An acidic protein surface with exposed oily side chains asks two things of a binder. Its carboxylates need partners to replace the water they lose on binding, while its aromatic and aliphatic groups offer surfaces to be covered. The site here, on a DUF7716 domain-containing protein from Flavobacterium, has this mixed character, and the binder is a nanobody of 119 residues. All structures and outcomes described here are computed, and none has been tested by experiment.

The target sequence is: MPDFKNKTWVLSDFVPFVQAKKDRALTYDSNYYYSVYVPDHIDSLSAEMTVYIGDTSEIDDDDNEIYPPDVLEMNFWFGYSCDNFQDVIDLATKQNPNVSISQIVDCLNHYSQYDDFLDIN

The starting nanobody is: QVQLVESGGGLVQAGGSLRLSCAASGSIKNNLSMGWYRQAPGKQRELVATIFANGSIYYADSVKGRFTISRDNAKNTVYLQMNSLKPEDTAVYYCRHRTQYSYLRIEYWGQGTQVTVSS

Here is the predicted structure of the unmutated complex.
């Protein structure tokens, strides 16, 4: 099991980890698949926010999402799939290799709201 | 598929009480959070109270000790008991339900119920 999963991160620490592609295996490995979970009562991401990097939710017989136990205990809920999280960060970094974490967080919030990428230049 | 209808608002004197209800016309799943928000004229909508999937509860500091959120799963209804009401509690109160479908975040909102607290 990859060491980065099933624990909390400060978002500003996890973003560079993703930029460095340390959250990905060379070939497909289902153990590297994850979701980003965020506090339920917070409406947008901030660089200093605590997030939980965990397994994707399961689906029960009634099509309810079943979150990992730690996510429920912390009162977190779904924020991002790993695919979308990685795509936004990678595109922001490709546009500007010196992109700030604050700008990447803006891109993540924009994508979450509009399903569209924010142009950072 | 979920519709939320708030009720129980009205005009009340300062120091009085009101009980708000939020009835769901669809299936509300027990593993999902429910919340009460309010919006005064010219102000941003603000969180008042949330009951989370695990049953724990959050209150905004401005209402803690005066308001109580509760849930009756058999009736698909969430309540907000508001005691010791103040004029600054005057707002439209909204019920909110958060859910997820695949990798999409979905929020359902009620139409709101007016609470007016006179001095």
């Amino acid at each position: 099991m990859p060491d980065f999963k099933n624990k909390t991160w400060v978002l500003s620490d996890f973003v560079p980890f993703v930029q460095a592609k340390k959250d990905r295996a060379l070939t497909y490995d289902s153990n590297y698949y994850y979701s980003v979970y965020v506090p339920d009562h917070i409406d947008s991401l901030s660089a200093e926010m605590t997030v939980y990097i965990g397994d994707t939710s399961e689906i029960d017989d009634d099509d309810n999402e079943i979150y990992p136990p730690d996510v429920l205990e912390m009162n977190f809920w779904f924020g991002y799939s790993c695919d979308n999280f990685q795509d936004v960060i990678d595109l922001a970094t490709k546009q500007n290799p010196n992109v700030s974490i604050s700008q990447i967080v803006d891109c993540l919030n924009h994508y979450s709201q509009y399903d569209d990428f924010l142009d950072i230049n | 598929q979920v519709q939320l209808v708030e009720s129980g608002g009205g005009l009340v004197q300062a120091g009085g009480s009101l009980r708000l209800s939020c009835a769901a016309s669809g299936s509300i799943k027990n593993n999902l959070s429910m919340g009460w928000y309010r919006q005064a004229p010219g102000k941003q909508r603000e969180l008042v109270a949330t009951i989370f999937a695990n049953g724990s509860i959050y209150y905004a500091d401005s209402v803690k000790g005066r308001f109580t959120i509760s849930r009756d799963n058999a009736k698909n209804t969430v309540y907000l008991q508001m005691n010791s009401l103040k004029p600054e509690d005057t707002a439209v109160y909204y019920c909110r339900h958060r859910t997820q479908y695949s990798y999409l975040r979905i929020e359902y909102w009620g139409q709101g119920t007016q609470v007016t607290v006179s001095s």

Residues are numbered sequentially along each chain, without an antibody numbering scheme. Of the nanobody's three binding loops, CDR1 reaches the target's Asp40 and Asp62, CDR2 lies by its Leu72 and Asn75, and CDR3 covers the strand bearing its Trp77 and Phe78. Each design makes one change to the current lead, which at first is the starting nanobody.

The first design puts isoleucine in place of Ala53, a CDR2 residue that only grazes the target's Leu72. The change is predicted to stabilize the complex, and this design becomes the current lead. Ile53 packs against the target's Tyr67 and Leu72, and the binder's Lys29 gains a hydrogen bond to the backbone of target Asp63. The larger side chain probably fills hydrophobic space that alanine's methyl group leaves empty.

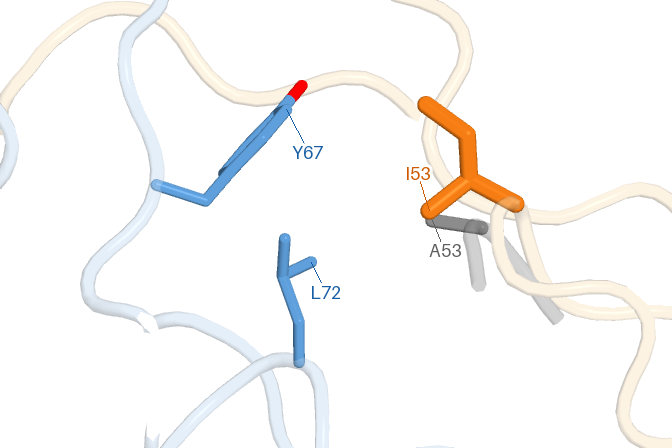
Isoleucine in place of Ala53 beside target Tyr67 and Leu72, with the old side chain in gray, the new one in orange and target residues in blue. Each close-up shows one of several predicted models, with close polar atoms joined by dashes; the text goes by what most predictions agree on, which may be fewer bonds.

In CDR3, threonine goes in place of Gln100, which rests on the target's Glu65 and Phe78. This is predicted to destabilize the complex, so glutamine stays. Thr100 hydrogen-bonds to target Tyr67 and packs on Tyr67 and Phe78, but no longer lies against Glu65. New contacts elsewhere, including a salt bridge from binder Arg96 to target Asp40, do not make up the difference. Threonine may be too short to span the surface that glutamine covers.

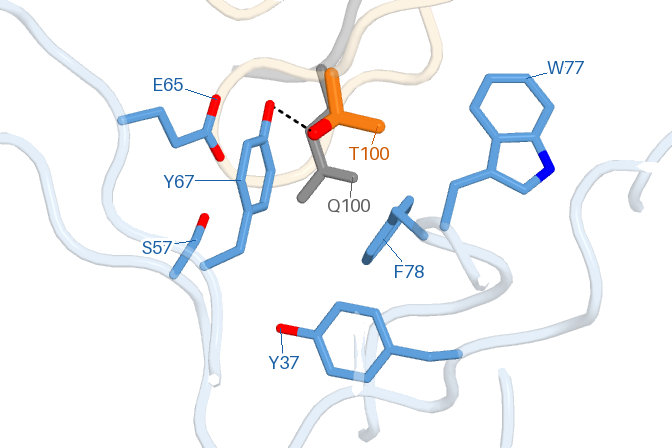
Threonine in place of Gln100, with target residues including Glu65, Tyr67 and Phe78.

Next comes glutamate in place of Leu104, a CDR3 residue in faint contact with the target's Phe78. The complex is predicted to be strongly destabilized, and the change is dropped. No reliable binding pose emerges, so there are no new contacts to inspect. An added negative charge may be repelled by this acidic target, or the leucine may help the loop hold its shape.

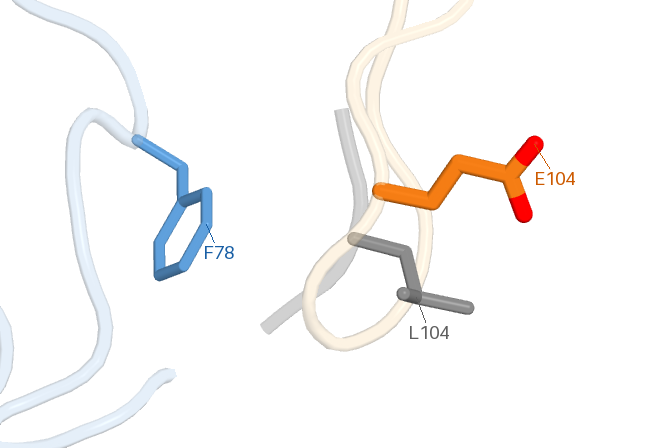
Glutamate in place of Leu104, near target Phe78.

Its neighbor is tested with tryptophan in place of Tyr103, which also just brushes the target's Phe78 in the current lead. A large destabilization is predicted, and tyrosine is retained. The binder cannot be placed with confidence. The bulkier ring might disturb CDR3, though so slight an original contact explains little.

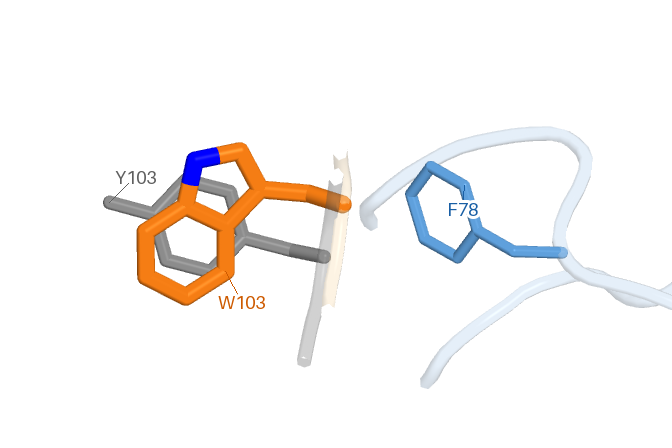
Tryptophan in place of Tyr103, near target Phe78.

Another CDR3 design has proline in place of Arg105. The arginine lies across the target's Trp77, Phe78 and Gly79, and hydrogen-bonds to Ser112 and the Phe78 backbone. Proline is predicted to destabilize the complex severely and is not kept. The model finds no convincing pose. Proline removes a long, charged side chain and also restricts the backbone, and either could be responsible.

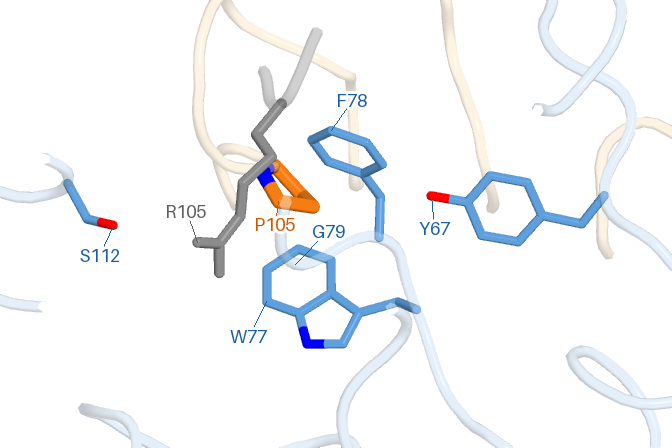
Proline in place of Arg105, with target Tyr67, Trp77, Phe78, Gly79 and Ser112.

Back in CDR2, methionine goes in place of Phe52, whose ring packs against the target's Asp40 and Asn75. The prediction is a large stabilization, making this the current lead, with Ile53 and Met52 together. Methionine touches the same residues, but the backbone of binder Ile53 now hydrogen-bonds to target Asp40, and binder Arg96 forms a salt bridge with target Asp43. Meanwhile, binder Arg105 loses its hydrogen bonds. A slender, flexible side chain plausibly lets CDR2 settle against Asp40 better than a rigid ring does.

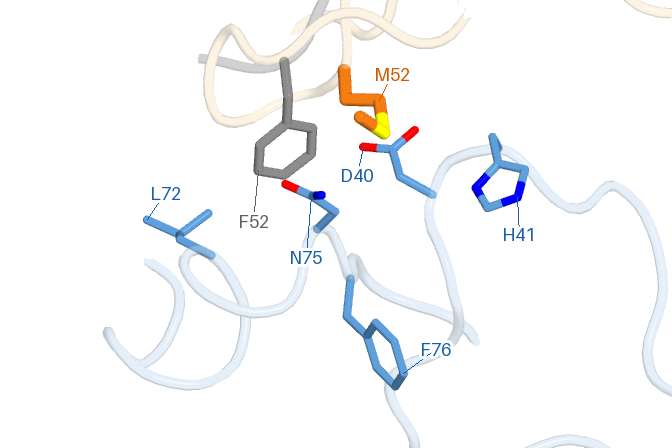
Methionine in place of Phe52, with target residues including Asp40, His41 and Asn75.

The following design places leucine in the position of Asn54. This CDR2 asparagine packs on the target's Leu72 and hydrogen-bonds to both the Leu72 backbone and Asn75. The change is predicted to destabilize the complex greatly, and the current lead stands. The binder adopts a different pose, with Leu54 against the target's Asp90 and Leu91. Leucine is close to asparagine in size, but its side chain cannot hydrogen-bond, which suggests that the amide helps fix where CDR2 sits.

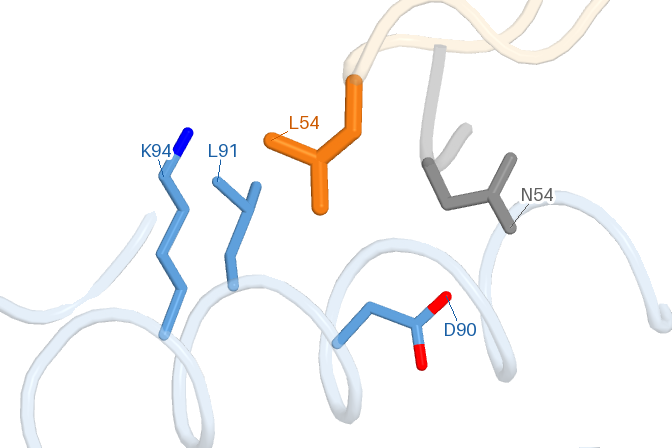
Leucine in place of Asn54, with the old binder laid onto the new pose beside target Asp90, Leu91 and Lys94.

Leucine is also tried in place of Arg105, which still packs on the target's Trp77, Phe78 and Gly79. Here the prediction is a sharply destabilized complex, so arginine remains. There is no trustworthy pose. Since leucine leaves the backbone unrestricted, proline's rigidity is unlikely to be the whole story at this position. Arginine's reach, its charge or its flat guanidinium group, which suits aromatic neighbors, may be what matters.

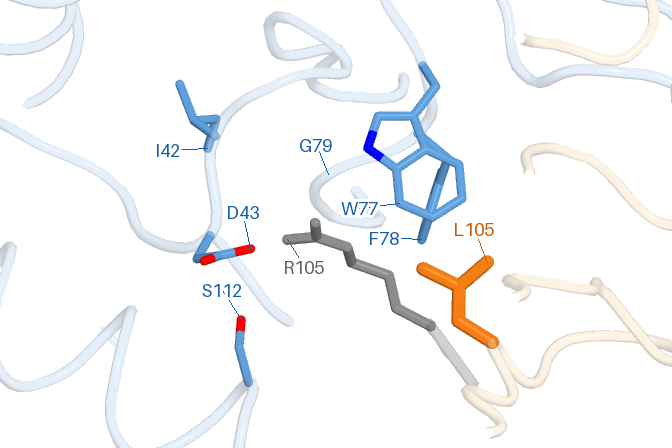
Leucine in place of Arg105, with target residues including Asp43, Trp77, Phe78 and Gly79.

Asparagine then goes in place of Ser56, a CDR2 residue that hydrogen-bonds to the target's Asn75. This change is predicted to stabilize the complex and joins Met52 and Ile53 in the current lead. Asn56 keeps the bond to Asn75, while binder Asn31 loses a hydrogen bond to the backbone of target Glu65 and binder Arg98 loses its salt bridge to target Asp43. The amide may meet Asn75 at a better distance or angle, but the contacts alone do not explain the gain.

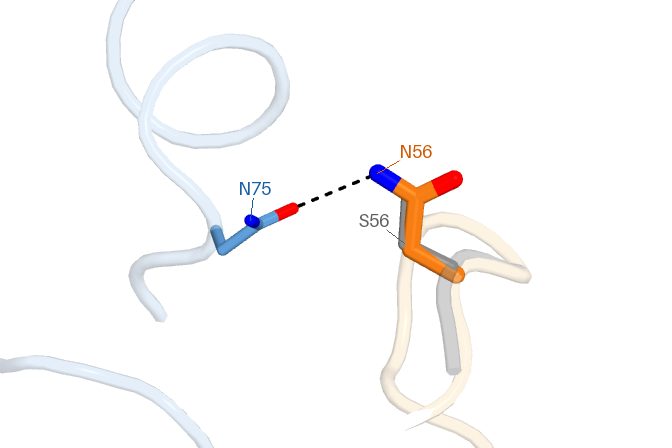
Asparagine in place of Ser56, beside target Asn75.

A further design has histidine in place of Gln100, which now hydrogen-bonds to the target's Tyr67 as well as packing on Glu65 and Phe78. It is predicted to destabilize the complex markedly and is set aside. His100 preserves those contacts and adds packing on Tyr67, and binder Arg98 regains its salt bridge to target Asp43, yet binder Ile53 comes away from target Trp77. The ring may nudge the neighboring loop. Taken with threonine, this suggests that the position prefers a long, flexible side chain.

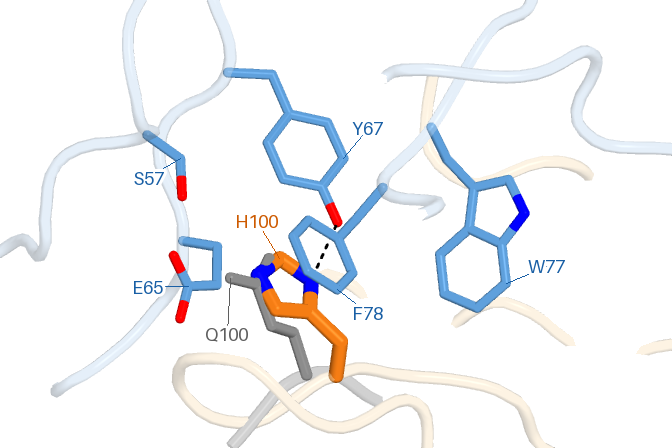
Histidine in place of Gln100, with target residues including Glu65, Tyr67, Trp77 and Phe78.

With valine in place of Arg105, the residue lying over the target's Trp77, Phe78 and Gly79 becomes short and branched. Strong destabilization is predicted, and the current lead is unchanged. Again the pose is uncertain. Proline, leucine and valine are all shorter than arginine and uncharged, so these designs cannot separate length from charge. They do suggest that hydrophobicity alone is insufficient on this aromatic patch.

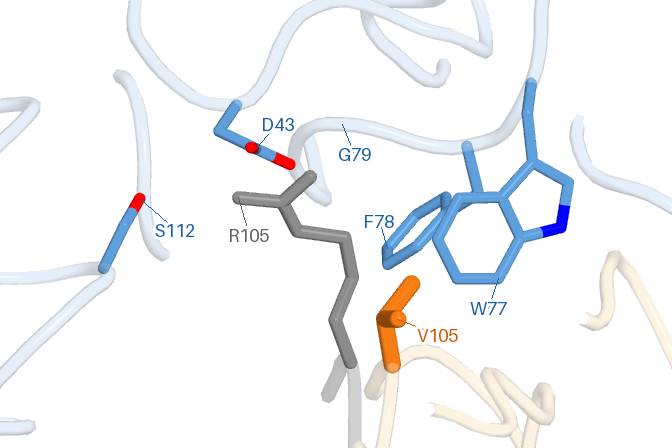
Valine in place of Arg105, with the variant laid onto the earlier design's pose by target Trp77, Phe78 and Gly79.

Elsewhere in CDR3, lysine goes in place of Arg98. This arginine forms a salt bridge with the target's Asp40, hydrogen-bonds to its backbone and packs on Trp77. The predicted stability of the complex is essentially unchanged, and the current lead keeps arginine. Lys98 reproduces each of these interactions. Both residues carry a positive charge on a long hydrocarbon stem, which appears to be enough here.

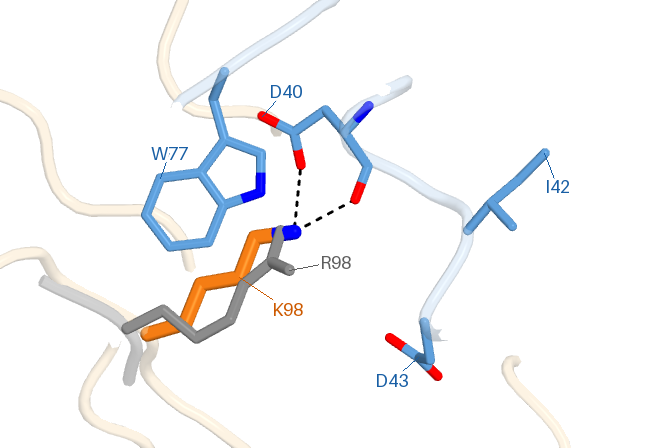
Lysine in place of Arg98, with target Asp40, Ile42, Asp43 and Trp77.

In CDR1, glutamine is put in place of Ser33, which by now makes only marginal contact with the target's Asp40. The change is predicted to destabilize the complex substantially and is discarded. No dependable pose is found. Space may be tight here, since binder residues 52, 53 and 98 already gather around Asp40.

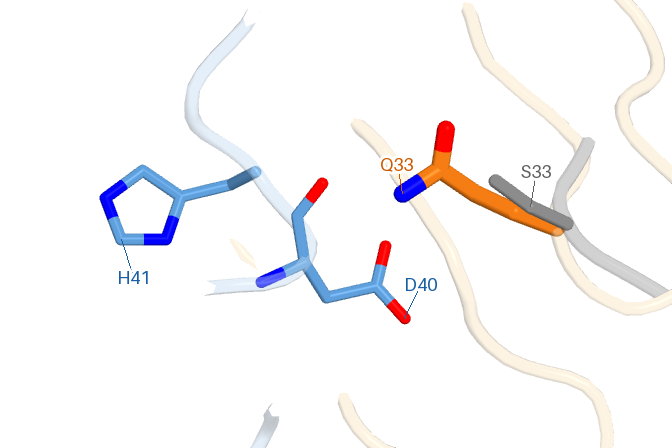
Glutamine in place of Ser33, with the variant laid onto the earlier design's pose near target Asp40 and His41.

The next design has serine in place of Thr99, a CDR3 residue that skims the target's Trp77. Removing this one methyl group is predicted to destabilize the complex greatly, so threonine stays. Ser99 also skims Trp77, but the pose shifts. Binder Leu32 moves onto the target's Tyr67 and Trp77, while binder Ile53 loses both and its backbone bond to target Asp40. Threonine's branch may brace the loop, although its own target contact does not account for the effect.

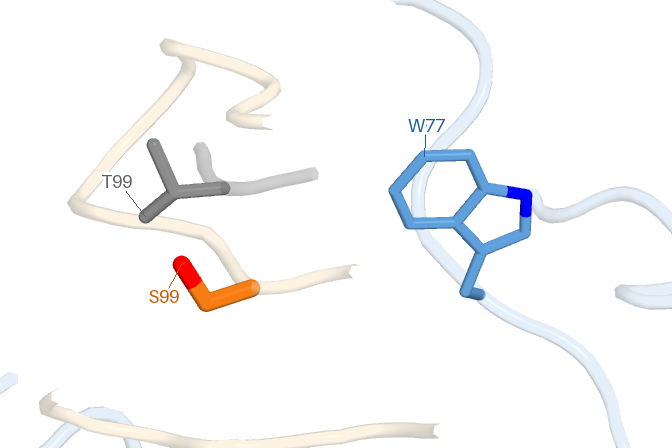
Serine in place of Thr99, near target Trp77.

Asparagine in place of Ser33 offers a shorter amide at the position that lightly touches the target's Asp40. The complex is predicted to be much destabilized, and serine is kept. Asn33 barely reaches the target's Asp40 and Trp77. Some contacts appear elsewhere, but binder Ile53 loses its backbone bond to target Asp40, binder Asn54 its bond to target Asn75, and binder Lys29 its bond to target Asp63. As with glutamine, crowding is a plausible cause.

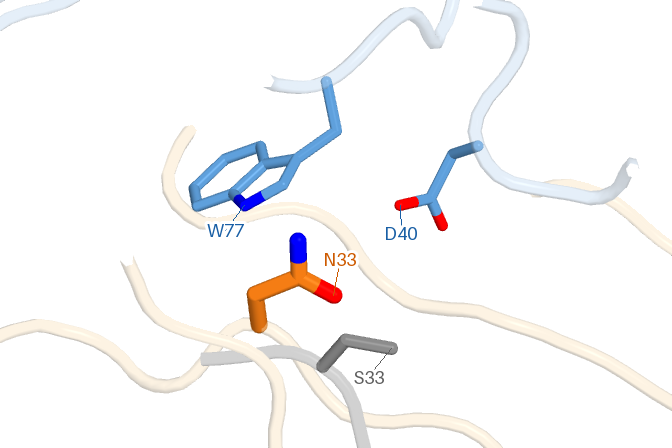
Asparagine in place of Ser33, with target Asp40 and Trp77.

In CDR2, isoleucine goes in place of Asn56, a hydrogen-bonding partner of the target's Asn75. This is predicted to destabilize the complex heavily and is not carried forward. Ile56 packs on target Glu73 instead, and the pose shifts, taking binder Ile53 away from the target's Asp40, Tyr67 and Trp77. Serine and asparagine can both bond to Asn75 and isoleucine cannot, so a polar group here probably helps keep CDR2 aligned.

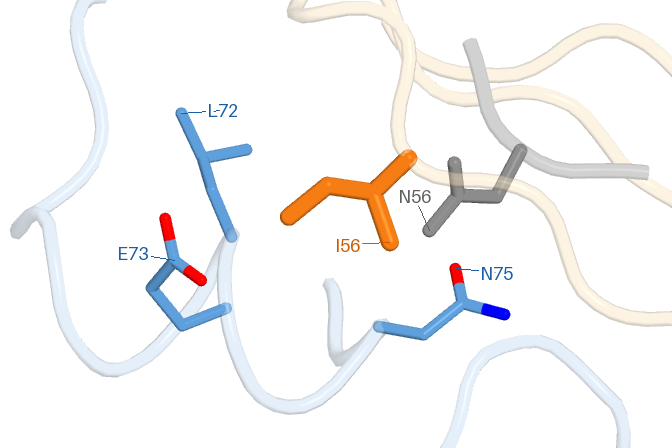
Isoleucine in place of Asn56, with target Leu72, Glu73 and Asn75.

Serine is tried in place of Arg98, the residue that pairs with the target's Asp40 and leans on Trp77. The prediction is a major destabilization, and arginine is retained. The binder has no well-supported pose. Given that lysine is tolerated, the likely loss is the combination of reach and positive charge.

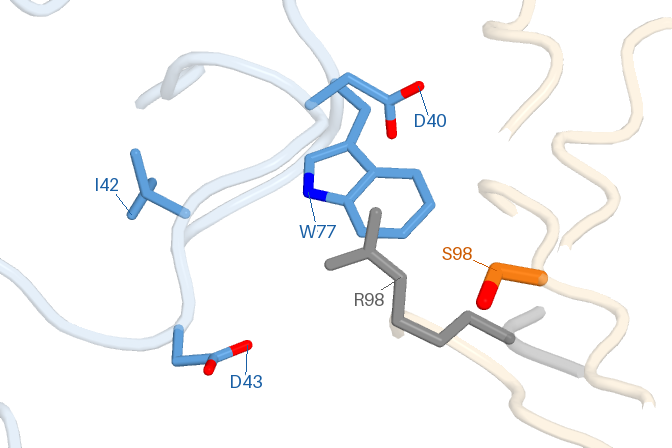
Serine in place of Arg98, with target Asp40, Ile42, Asp43 and Trp77.

The best design overall carries methionine in place of Phe52, isoleucine in place of Ala53 and asparagine in place of Ser56, all in CDR2. Its interface is modelled with confidence, and its complex is predicted to be far more stable than the starting one.

Its sequence is: QVQLVESGGGLVQAGGSLRLSCAASGSIKNNLSMGWYRQAPGKQRELVATIMINGNIYYADSVKGRFTISRDNAKNTVYLQMNSLKPEDTAVYYCRHRTQYSYLRIEYWGQGTQVTVSS

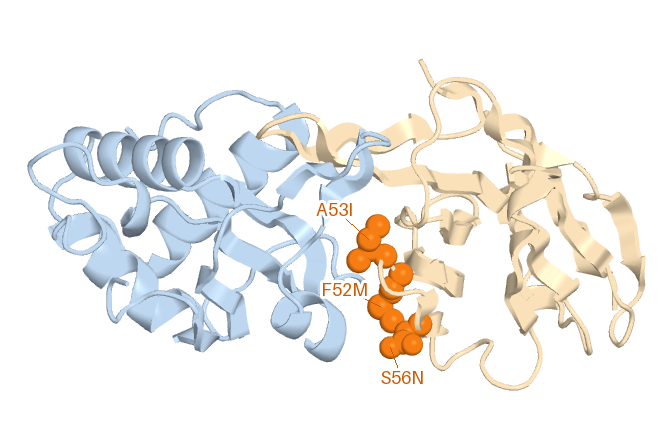
The whole final complex, with the target in pale blue, the binder in pale orange and the side chains that differ from the start as orange spheres.

For this target, the predictions favor a binder that surrounds Asp40, with a long cationic side chain at binder position 98, flexible methionine at 52 and a backbone hydrogen bond from 53. The target's Tyr67 and Trp77 suit a branched hydrophobic residue at 53, while its Asn75 calls for hydrogen-bonding side chains at 54 and 56, preferably asparagine. Over the target's Phe78, glutamine at 100 and arginine at 105 are favored over every replacement tried. The binder's Lys29 and Arg96 meet the target's Glu65 and Asp43, and its framework residues Tyr37, Leu47 and, from CDR2, Tyr58 cover Asp43 and His41, though these positions are untested.

The predictions disfavor aliphatic residues at binder positions 54, 56 and 105, a short neutral residue at 98 and side chains larger than serine at 33. They also favor keeping Thr99, Tyr103 and Leu104, which hardly touch the target yet appear to matter for how the whole binder sits.